An arginine on one helix of the target, a glutathione transferase from Rhabditina, offered a binder both a positive charge and a long aliphatic stem to lie against. The binder studied here was a helical miniprotein of 67 residues. All structures were computed, and calculation rather than experiment decided whether a replacement strengthened binding, weakened it or left it alone.

Target sequence: MPSYKLTYFAVRGLAEPARLLFHLAGVPFEDERLTFGDGSWEKLKDKTPMGQMPVLNVDGFEIPQSAAITRYLARKFGFAGKTPEEEAWVDAVVDQFKDFFGEFRKLIIAQRAGKSVEEIEKLTKEVINPAVSSFFKILNGLLEKSKSGYLIGDSITFADLFIAEDMQSLKNFGFLNATEQPKIAAHLEKVYSHPKLKSYIASRPVTEI

Starting binder: GSEERRRVRRIVAARIRERLKEPDSTRALGELAQELRREFGAEGVDLDLVDEIYEELLEKFGWYSDL

Folding the sequences together gives this model.
């Protein structure tokens, strides 16, 4: 069995789907979490393949990019979809997550920069709320058709892991509640209660993203 | 000048590091940015300098690399 080391910051963020996938598969790995501001990232950045995290090291071979890392592992462990058509749809959902996160991160950046209440309200109304609404429409459509309670096919895939982590972050920011989005909330609870994930999720560090 | 910039940078760096440890770091850093503007503004420090140093340090600390 290969030696796996996953390196990211000490947040769930873009690395958490891969961390969940290791637990889902029951495969041991080194979960390296760098602390912001202690110099560790400054020292490491230029040694990474693309100057970014997360990075997965597999017996010395490094893979960058969160979706690429997680897809690579999911194909190895059997969580990438059971047919070429399911694999395509799993990829499409993750691409939709990336498109959505590209908009949502604008709010996080603005809040971290300390933008005014007025600036945050304008951004939320004009950019964030439309992006959330559009993304929820896609997710609700998939979940309405789902017989398993998972997004694609009859069992959990890495699309469910990306979406569950994203929805937990949206919940933390006040953009998701079970009264308004019962199907999405139920999906999050289904993933978080999975027998292979539940113990890790209960014990992992609590982070807003 | 340059003495003022070095002082502001030292203070801001220490304050950012503390806030980055909090579970709700986005809110905490947003509050810090406002606190820094109020505190340094009261001392007569140019707020453009404060904002510049704040953003420079966030970038240096990997702040945007988690997004």
């Amino acid at each position: 069995m290969p030696s796996y080391k996953l390196t990211y910051f000490a947040v769930r963020g873009l690395a958490e789907p891969a961390r969940l996938l290791f637990h889902l598969a029951g495969v041991p790995f080194e979960d390296e979490r760098l602390t912001f501001g202690d110099g560790s990232w400054e020292k490491l950045k230029d040694k990474t393949p693309m100057g970014q995290m997360p990075v997965l090291n597999v017996d010395g071979f490094e893979i960058p990019q969160s979706a690429a890392i997680t897809r690579y592992l999911a194909r190895k462990f059997g969580f990438a979809g059971k047919t070429p058509e399911e694999e395509a749809w799993v990829d499409a959902v993750v691409d939709q997550f990336k498109d959505f996160f590209g908009e949502f991160r604008k709010l996080i950046i603005a809040q971290r920069a300390g933008k005014s209440v007025e600036e945050i309200e304008k951004l939320t109304k004009e950019v964030i709320n439309p992006a959330v609404s559009s993304f929820f429409k896609i997710l609700n459509g998939l979940l309405e058709k789902s017989k398993s309670g998972y997004l694609i096919g009859d069992s959990i895939t890495f699309a469910d892991l990306f979406i569950a982590e994203d929805m937990q972050s949206l919940k933390n920011f006040g953009f998701l509640n079970a009264t308004e989005q019962p199907k999405i909330a139920a999906h999050l609870e289904k993933v978080y209660s999975h027998p292979k994930l539940k113990s890790y999720i209960a014990s992992r560090p609590v982070t807003e993203i | 000048g340059s003495e003022e910039r070095r002082r502001v940078r030292r203070i801001v760096a220490a304050r950012i590091r503390e806030r980055l440890k909090e579970p709700d770091s986005t809110r905490a850093l947003g509050e810090l940015a406002q606190e820094l503007r109020r505190e340094f503004g009261a001392e007569g420090v140019d707020l453009d300098l404060v904002d510049e140093i704040y953003e420079e340090l966030l970038e240096k600390f990997g702040w945007y690399s988690d997004l």

That arginine, target R112, initially met binder T26 from helix 2, and W63 and D66 from the C-terminal loop. Each mutant of the binder was compared with the parent sequence, the best design at that point.

## Mutant 1: T26E and L67R

Together, T26E and L67R were predicted to impair binding severely. T26 had hydrogen-bonded to target E208, and L67 had nestled among target F101, R105, I108 and I109. No reliable complex emerged. Both new charges may have been repelled, but their effects were not separated.

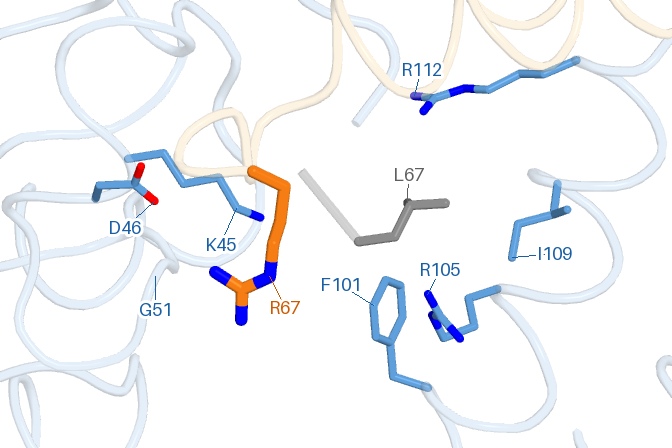
L67R overlaid on the parent pose near target F101, R105 and I109, with the old side chain gray, the new one orange and target residues blue. Each close-up shows one of several predicted models, with close polar atoms joined by dashes; the description keeps to bonds found in a majority of the models.

## Mutant 2: Y64M and D66M

The pair Y64M and D66M was predicted to improve binding and was carried forward. M64 touched target I109, as tyrosine had. M66 gave up a salt bridge to target R112, kept the contacts with Y8, F9 and F36, and added V11 and I209. Broader nonpolar packing plausibly helped, although neither replacement could be credited alone.

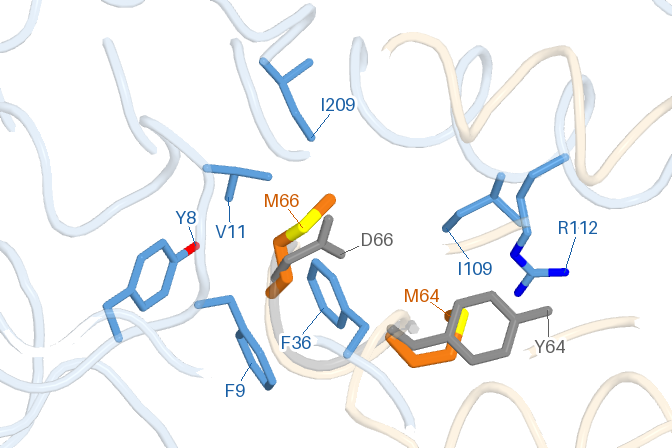
D66M and Y64M with target Y8, F9, V11, F36, I109, R112 and I209.

## Mutant 3: M66F

M66F was predicted to leave binding about the same and was not kept. The ring lay against target Y8, V11, F36 and I209, perhaps compensating for the lost F9 contact and backbone hydrogen bond to Y8.

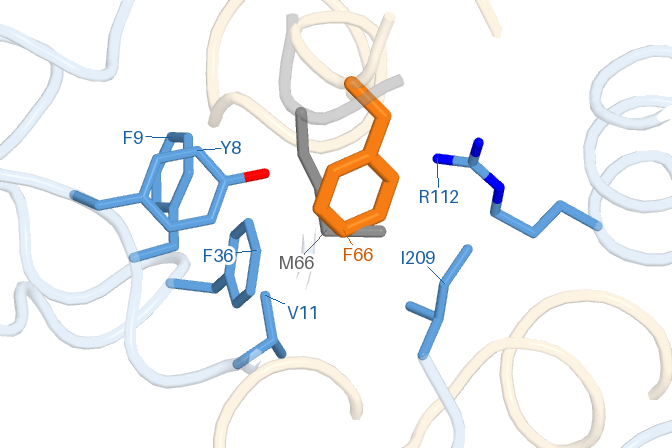
M66F among target Y8, F9, V11, F36 and I209.

## Mutant 4: P23H

Predicted binding hardly changed with P23H, so the parent sequence stood. The loop proline had only grazed target E208, and histidine found no lasting partner, as suited a peripheral position.

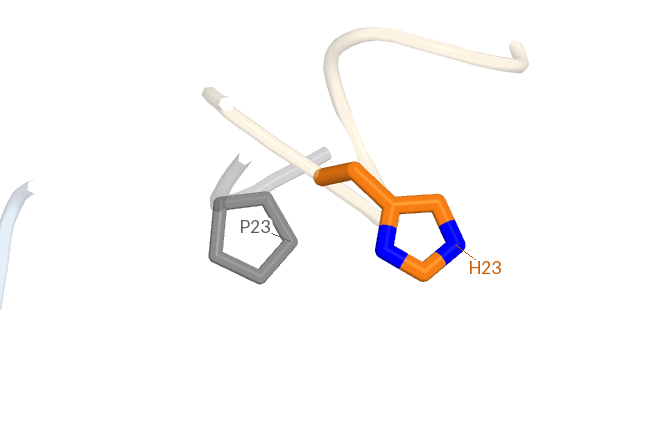
P23H, with no target residue near enough to draw.

## Mutant 5: G30V and Q34K

G30V with Q34K was predicted to impair binding greatly. In helix 2, G30 had formed a backbone-to-backbone hydrogen bond with target R112, and Q34 had bonded to the backbone of target G114. The mutant could not be placed reliably. Valine may have obstructed this close approach, though lysine could also have contributed.

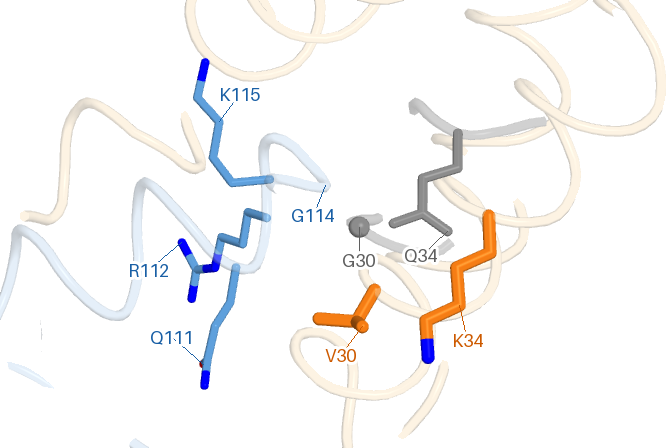
G30V and Q34K beside target Q111, R112, G114 and K115.

## Mutant 6: M66T

M66T was predicted to preserve binding, and methionine stayed. Threonine still touched target F9, V11 and F36, but lost I209 and the hydrogen bond to Y8. The position apparently accepted uncharged side chains of quite different sizes.

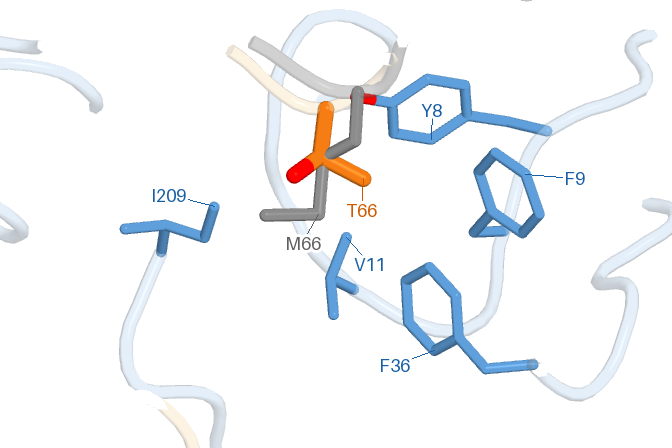
M66T with target Y8, F9, V11, F36 and I209.

## Mutant 7: E59F

The helix 3 replacement E59F was predicted to impair binding. Glutamate had formed a salt bridge with target K45, whereas phenylalanine made no persistent contact. A useful charge pair had probably been traded for an idle ring.

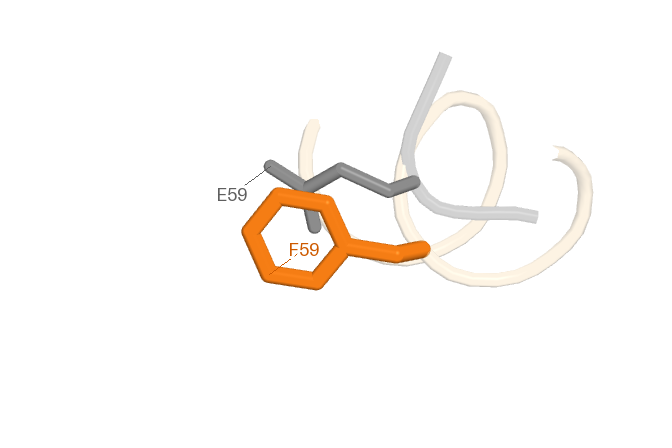
E59F, with the old binder overlaid on the new pose and no target residue in range.

## Mutant 8: G62F

G62F was predicted to impair binding sharply. This loop glycine had sat at the edge of target F9, F36 and W41, and the mutant yielded no dependable pose. The ring may have lacked room, or the loop may have needed a backbone conformation that favors glycine.

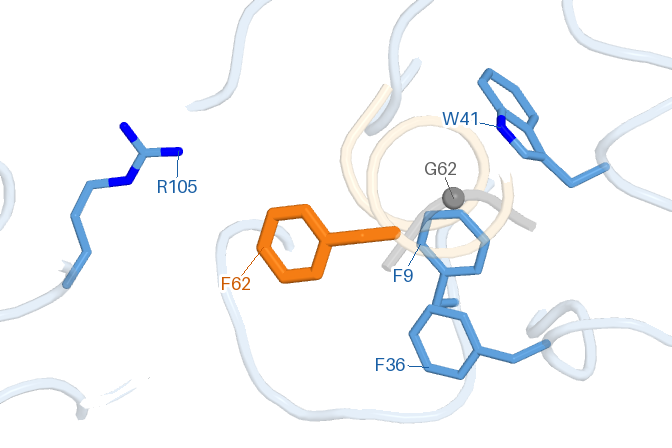
G62F overlaid on the parent pose near target F9, F36, W41 and R105.

## Mutant 9: T26E

On its own, T26E was predicted to impair binding severely. Threonine had rested against target I108, Q111 and R112 while hydrogen-bonding to E208. With glutamate no convincing complex formed, possibly because two carboxylates now faced each other. This replacement could have accounted for mutant 1, leaving the effect of L67R unknown.

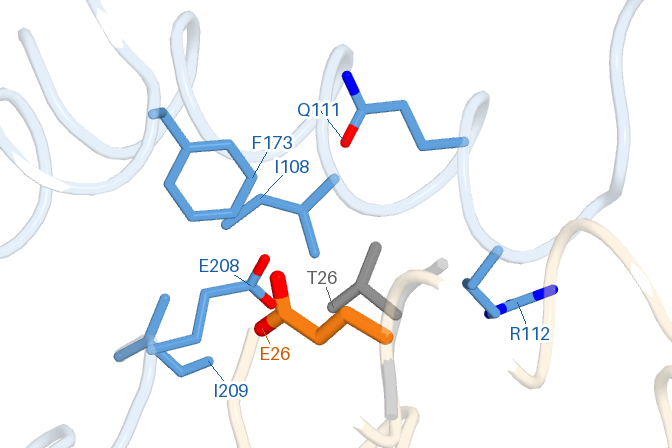
T26E overlaid on the parent pose near target I108, Q111, R112 and E208.

## Mutant 10: D24L

D24L was predicted to improve binding and joined the parent sequence. The loop aspartate had lain near the like charge of target E208; leucine instead reached target F36. The replacement probably both relieved repulsion and covered hydrophobic surface.

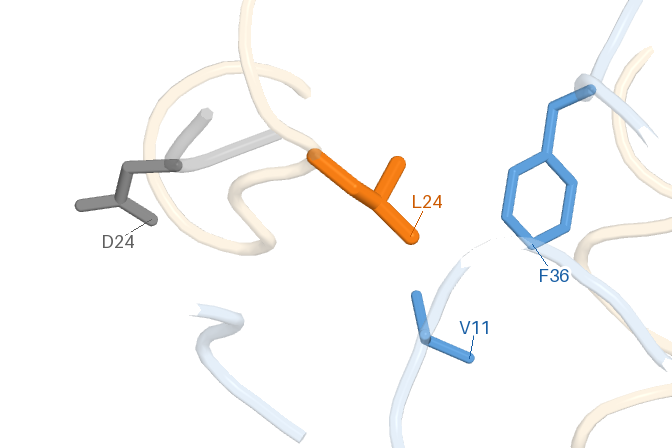
D24L near target V11 and F36, with the old binder overlaid on the new pose.

## Mutant 11: T26E with L24 present

In the new parent sequence, T26E was again predicted to impair binding, though less drastically. Glutamate formed a salt bridge with target R112 and kept the backbone hydrogen bond to E208, but lost threonine's side-chain bond to that residue. Its charge also lay near E208, and the new bridge apparently could not repay these costs.

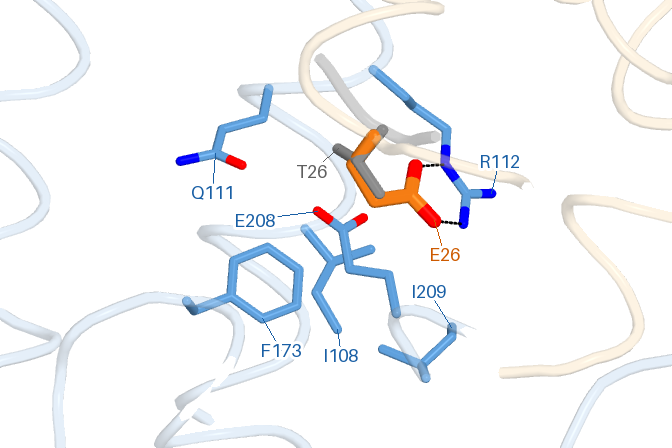
T26E among target I108, R112, F173 and E208.

## Mutant 12: T26K

The opposite charge, T26K, was predicted to impair binding greatly. Lysine might in principle have paired with target E208, yet no trustworthy pose resulted. Threonine's compact shape and hydroxyl seemed to matter more than charge complementarity.

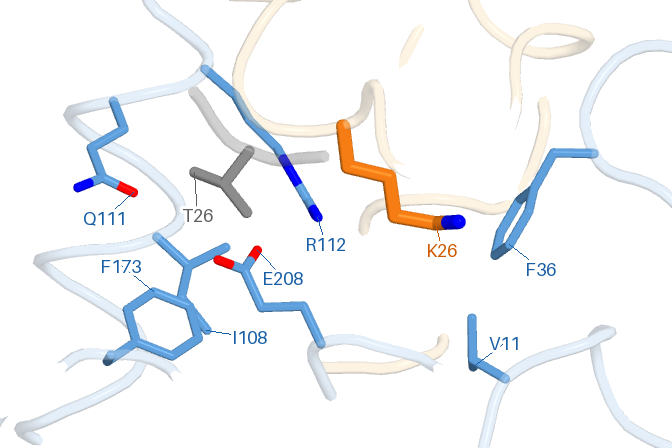
T26K with target I108, Q111, R112, F173 and E208.

## Mutant 13: F61D and M64Y

Combining F61D with M64Y was predicted to impair binding severely. F61 had lain against target G37, and M64 against target R112; the mutant's placement was uncertain. Since the starting binder had accommodated Y64, exchanging a ring for a charge at 61 was the likelier cause, though it was not isolated.

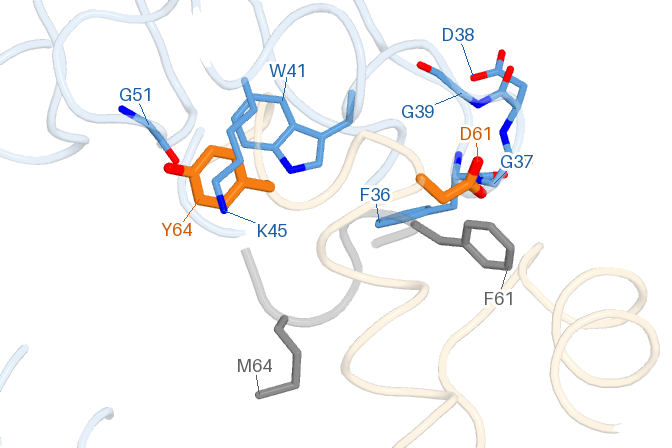
F61D and M64Y overlaid on the parent pose near target F36, G37, D38 and W41.

## Mutant 14: L20M and G30A

L20M and G30A together were predicted to impair binding strongly. M20 retained leucine's contact with target F36. A30, however, lost the backbone hydrogen bond to target R112 and only brushed the surface, while binder Q34 stopped packing against target G114. Even a methyl group may have been too much at 30, although G30A was not tested alone.

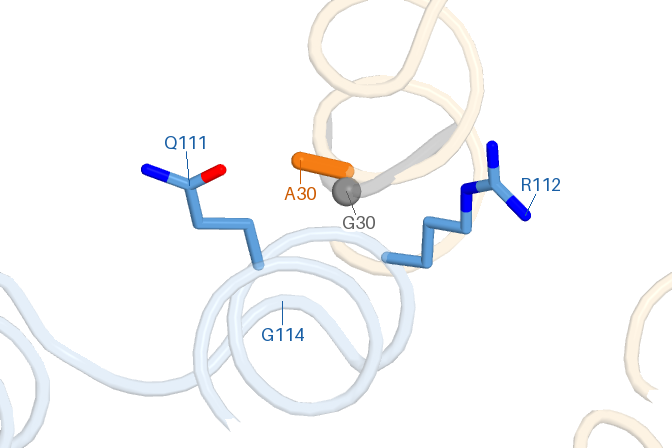
G30A beside target Q111, R112 and G114.

## Mutant 15: W63L

W63L was predicted to improve binding greatly and was adopted. Tryptophan had leaned on target I108 and R112, whereas leucine met F36 and made a backbone hydrogen bond to R112. Binder L24 and T26 gained interactions with that arginine, while G30, Y54 and E55 lost polar ones. The smaller side chain perhaps allowed a better fit around it, but these exchanges did not clearly explain so large a gain.

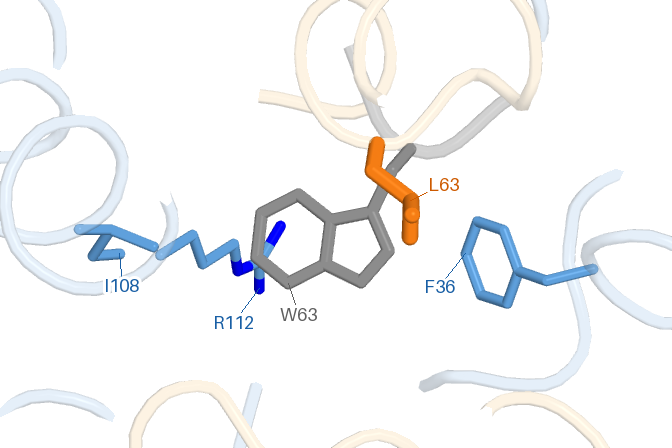
W63L with target F36, I108 and R112.

## Mutant 16: T26E and L29F

T26E paired with L29F was predicted to impair binding. F29 touched target R112 as leucine had, and E26 again bridged to R112 while lying near the negative E208. Binder L24 also lost its packing. The earlier mutants pointed to glutamate as the probable cause.

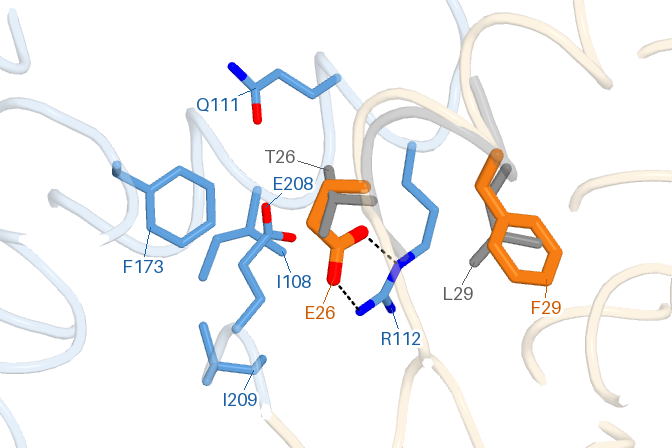
T26E and L29F near target I108, R112, F173 and E208.

## Mutant 17: L58M

With L58M, binding was predicted to stay much the same, and leucine was retained. Both side chains reached from helix 3 to target R112, suggesting that either could supply this packing.

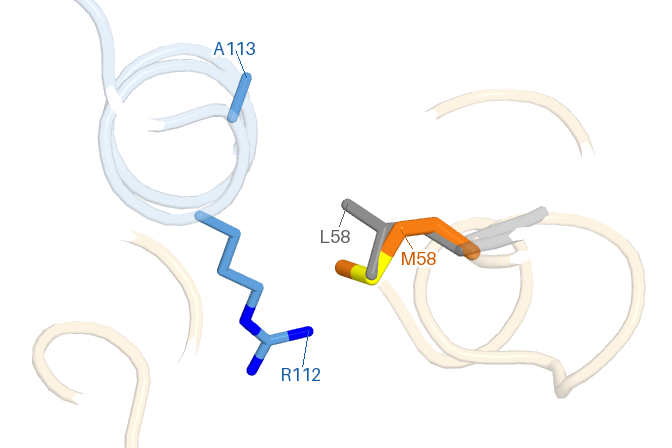
L58M beside target R112 and A113.

## Mutant 18: L20A and L24R

The replacements L20A and L24R were predicted to impair binding. A20 still touched target F36, but R24 gave up leucine's contacts with target V11, F36 and R112 for a glancing approach to E208. Lost hydrophobic packing was a likely cause, to which either replacement could have contributed.

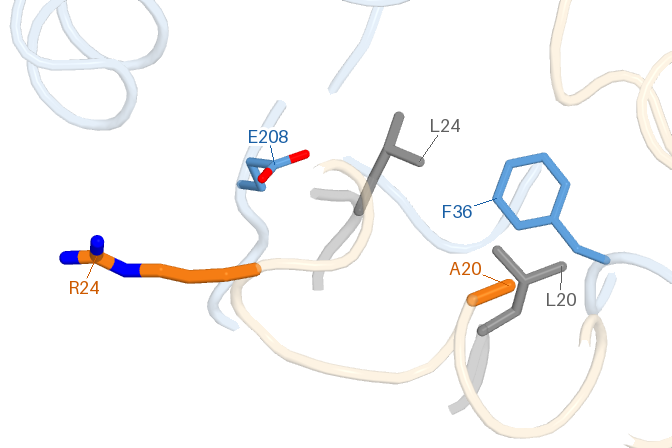
L24R and L20A near target F36 and E208, with the old binder overlaid on the new pose.

## What the target favored

The best design was mutant 15, which carried D24L, W63L, Y64M and D66M. Its interface was modelled with confidence, and it was predicted to bind far better than the start.

Final binder: GSEERRRVRRIVAARIRERLKEPLSTRALGELAQELRREFGAEGVDLDLVDEIYEELLEKFGLMSML

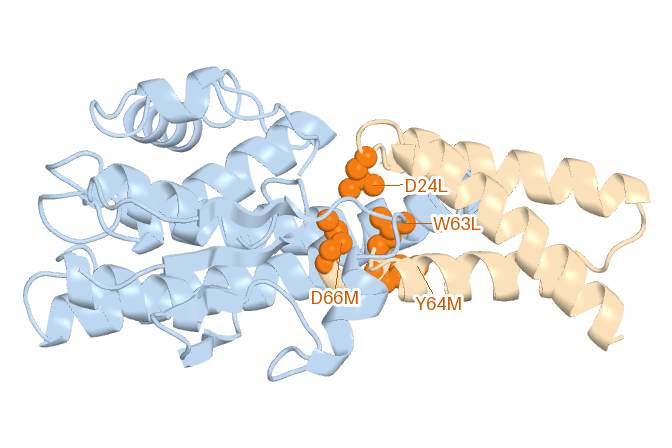
The final complex, with the target pale blue, the binder pale orange and side chains that differ from the start as orange spheres.

The predictions favored nonpolar side chains around target F36: leucines at binder positions 20, 24 and 63, and an uncharged residue at 66, where methionine, phenylalanine and threonine served about equally. Target R112 was best met by packing from binder L24, T26, L29 and L58, with hydrogen bonds from T26 and the backbone of L63; no salt bridge to it was needed. T26 also bonded to target E208, while binder M64 and L67 covered the surface around target I109.

The predictions disfavored either charge at binder position 26, a bulky ring at 62, and a ring in place of E59, which had paired with target K45. Less certainly, because the evidence came largely from paired replacements, they favored keeping G30 and F61 and leaving position 24 uncharged.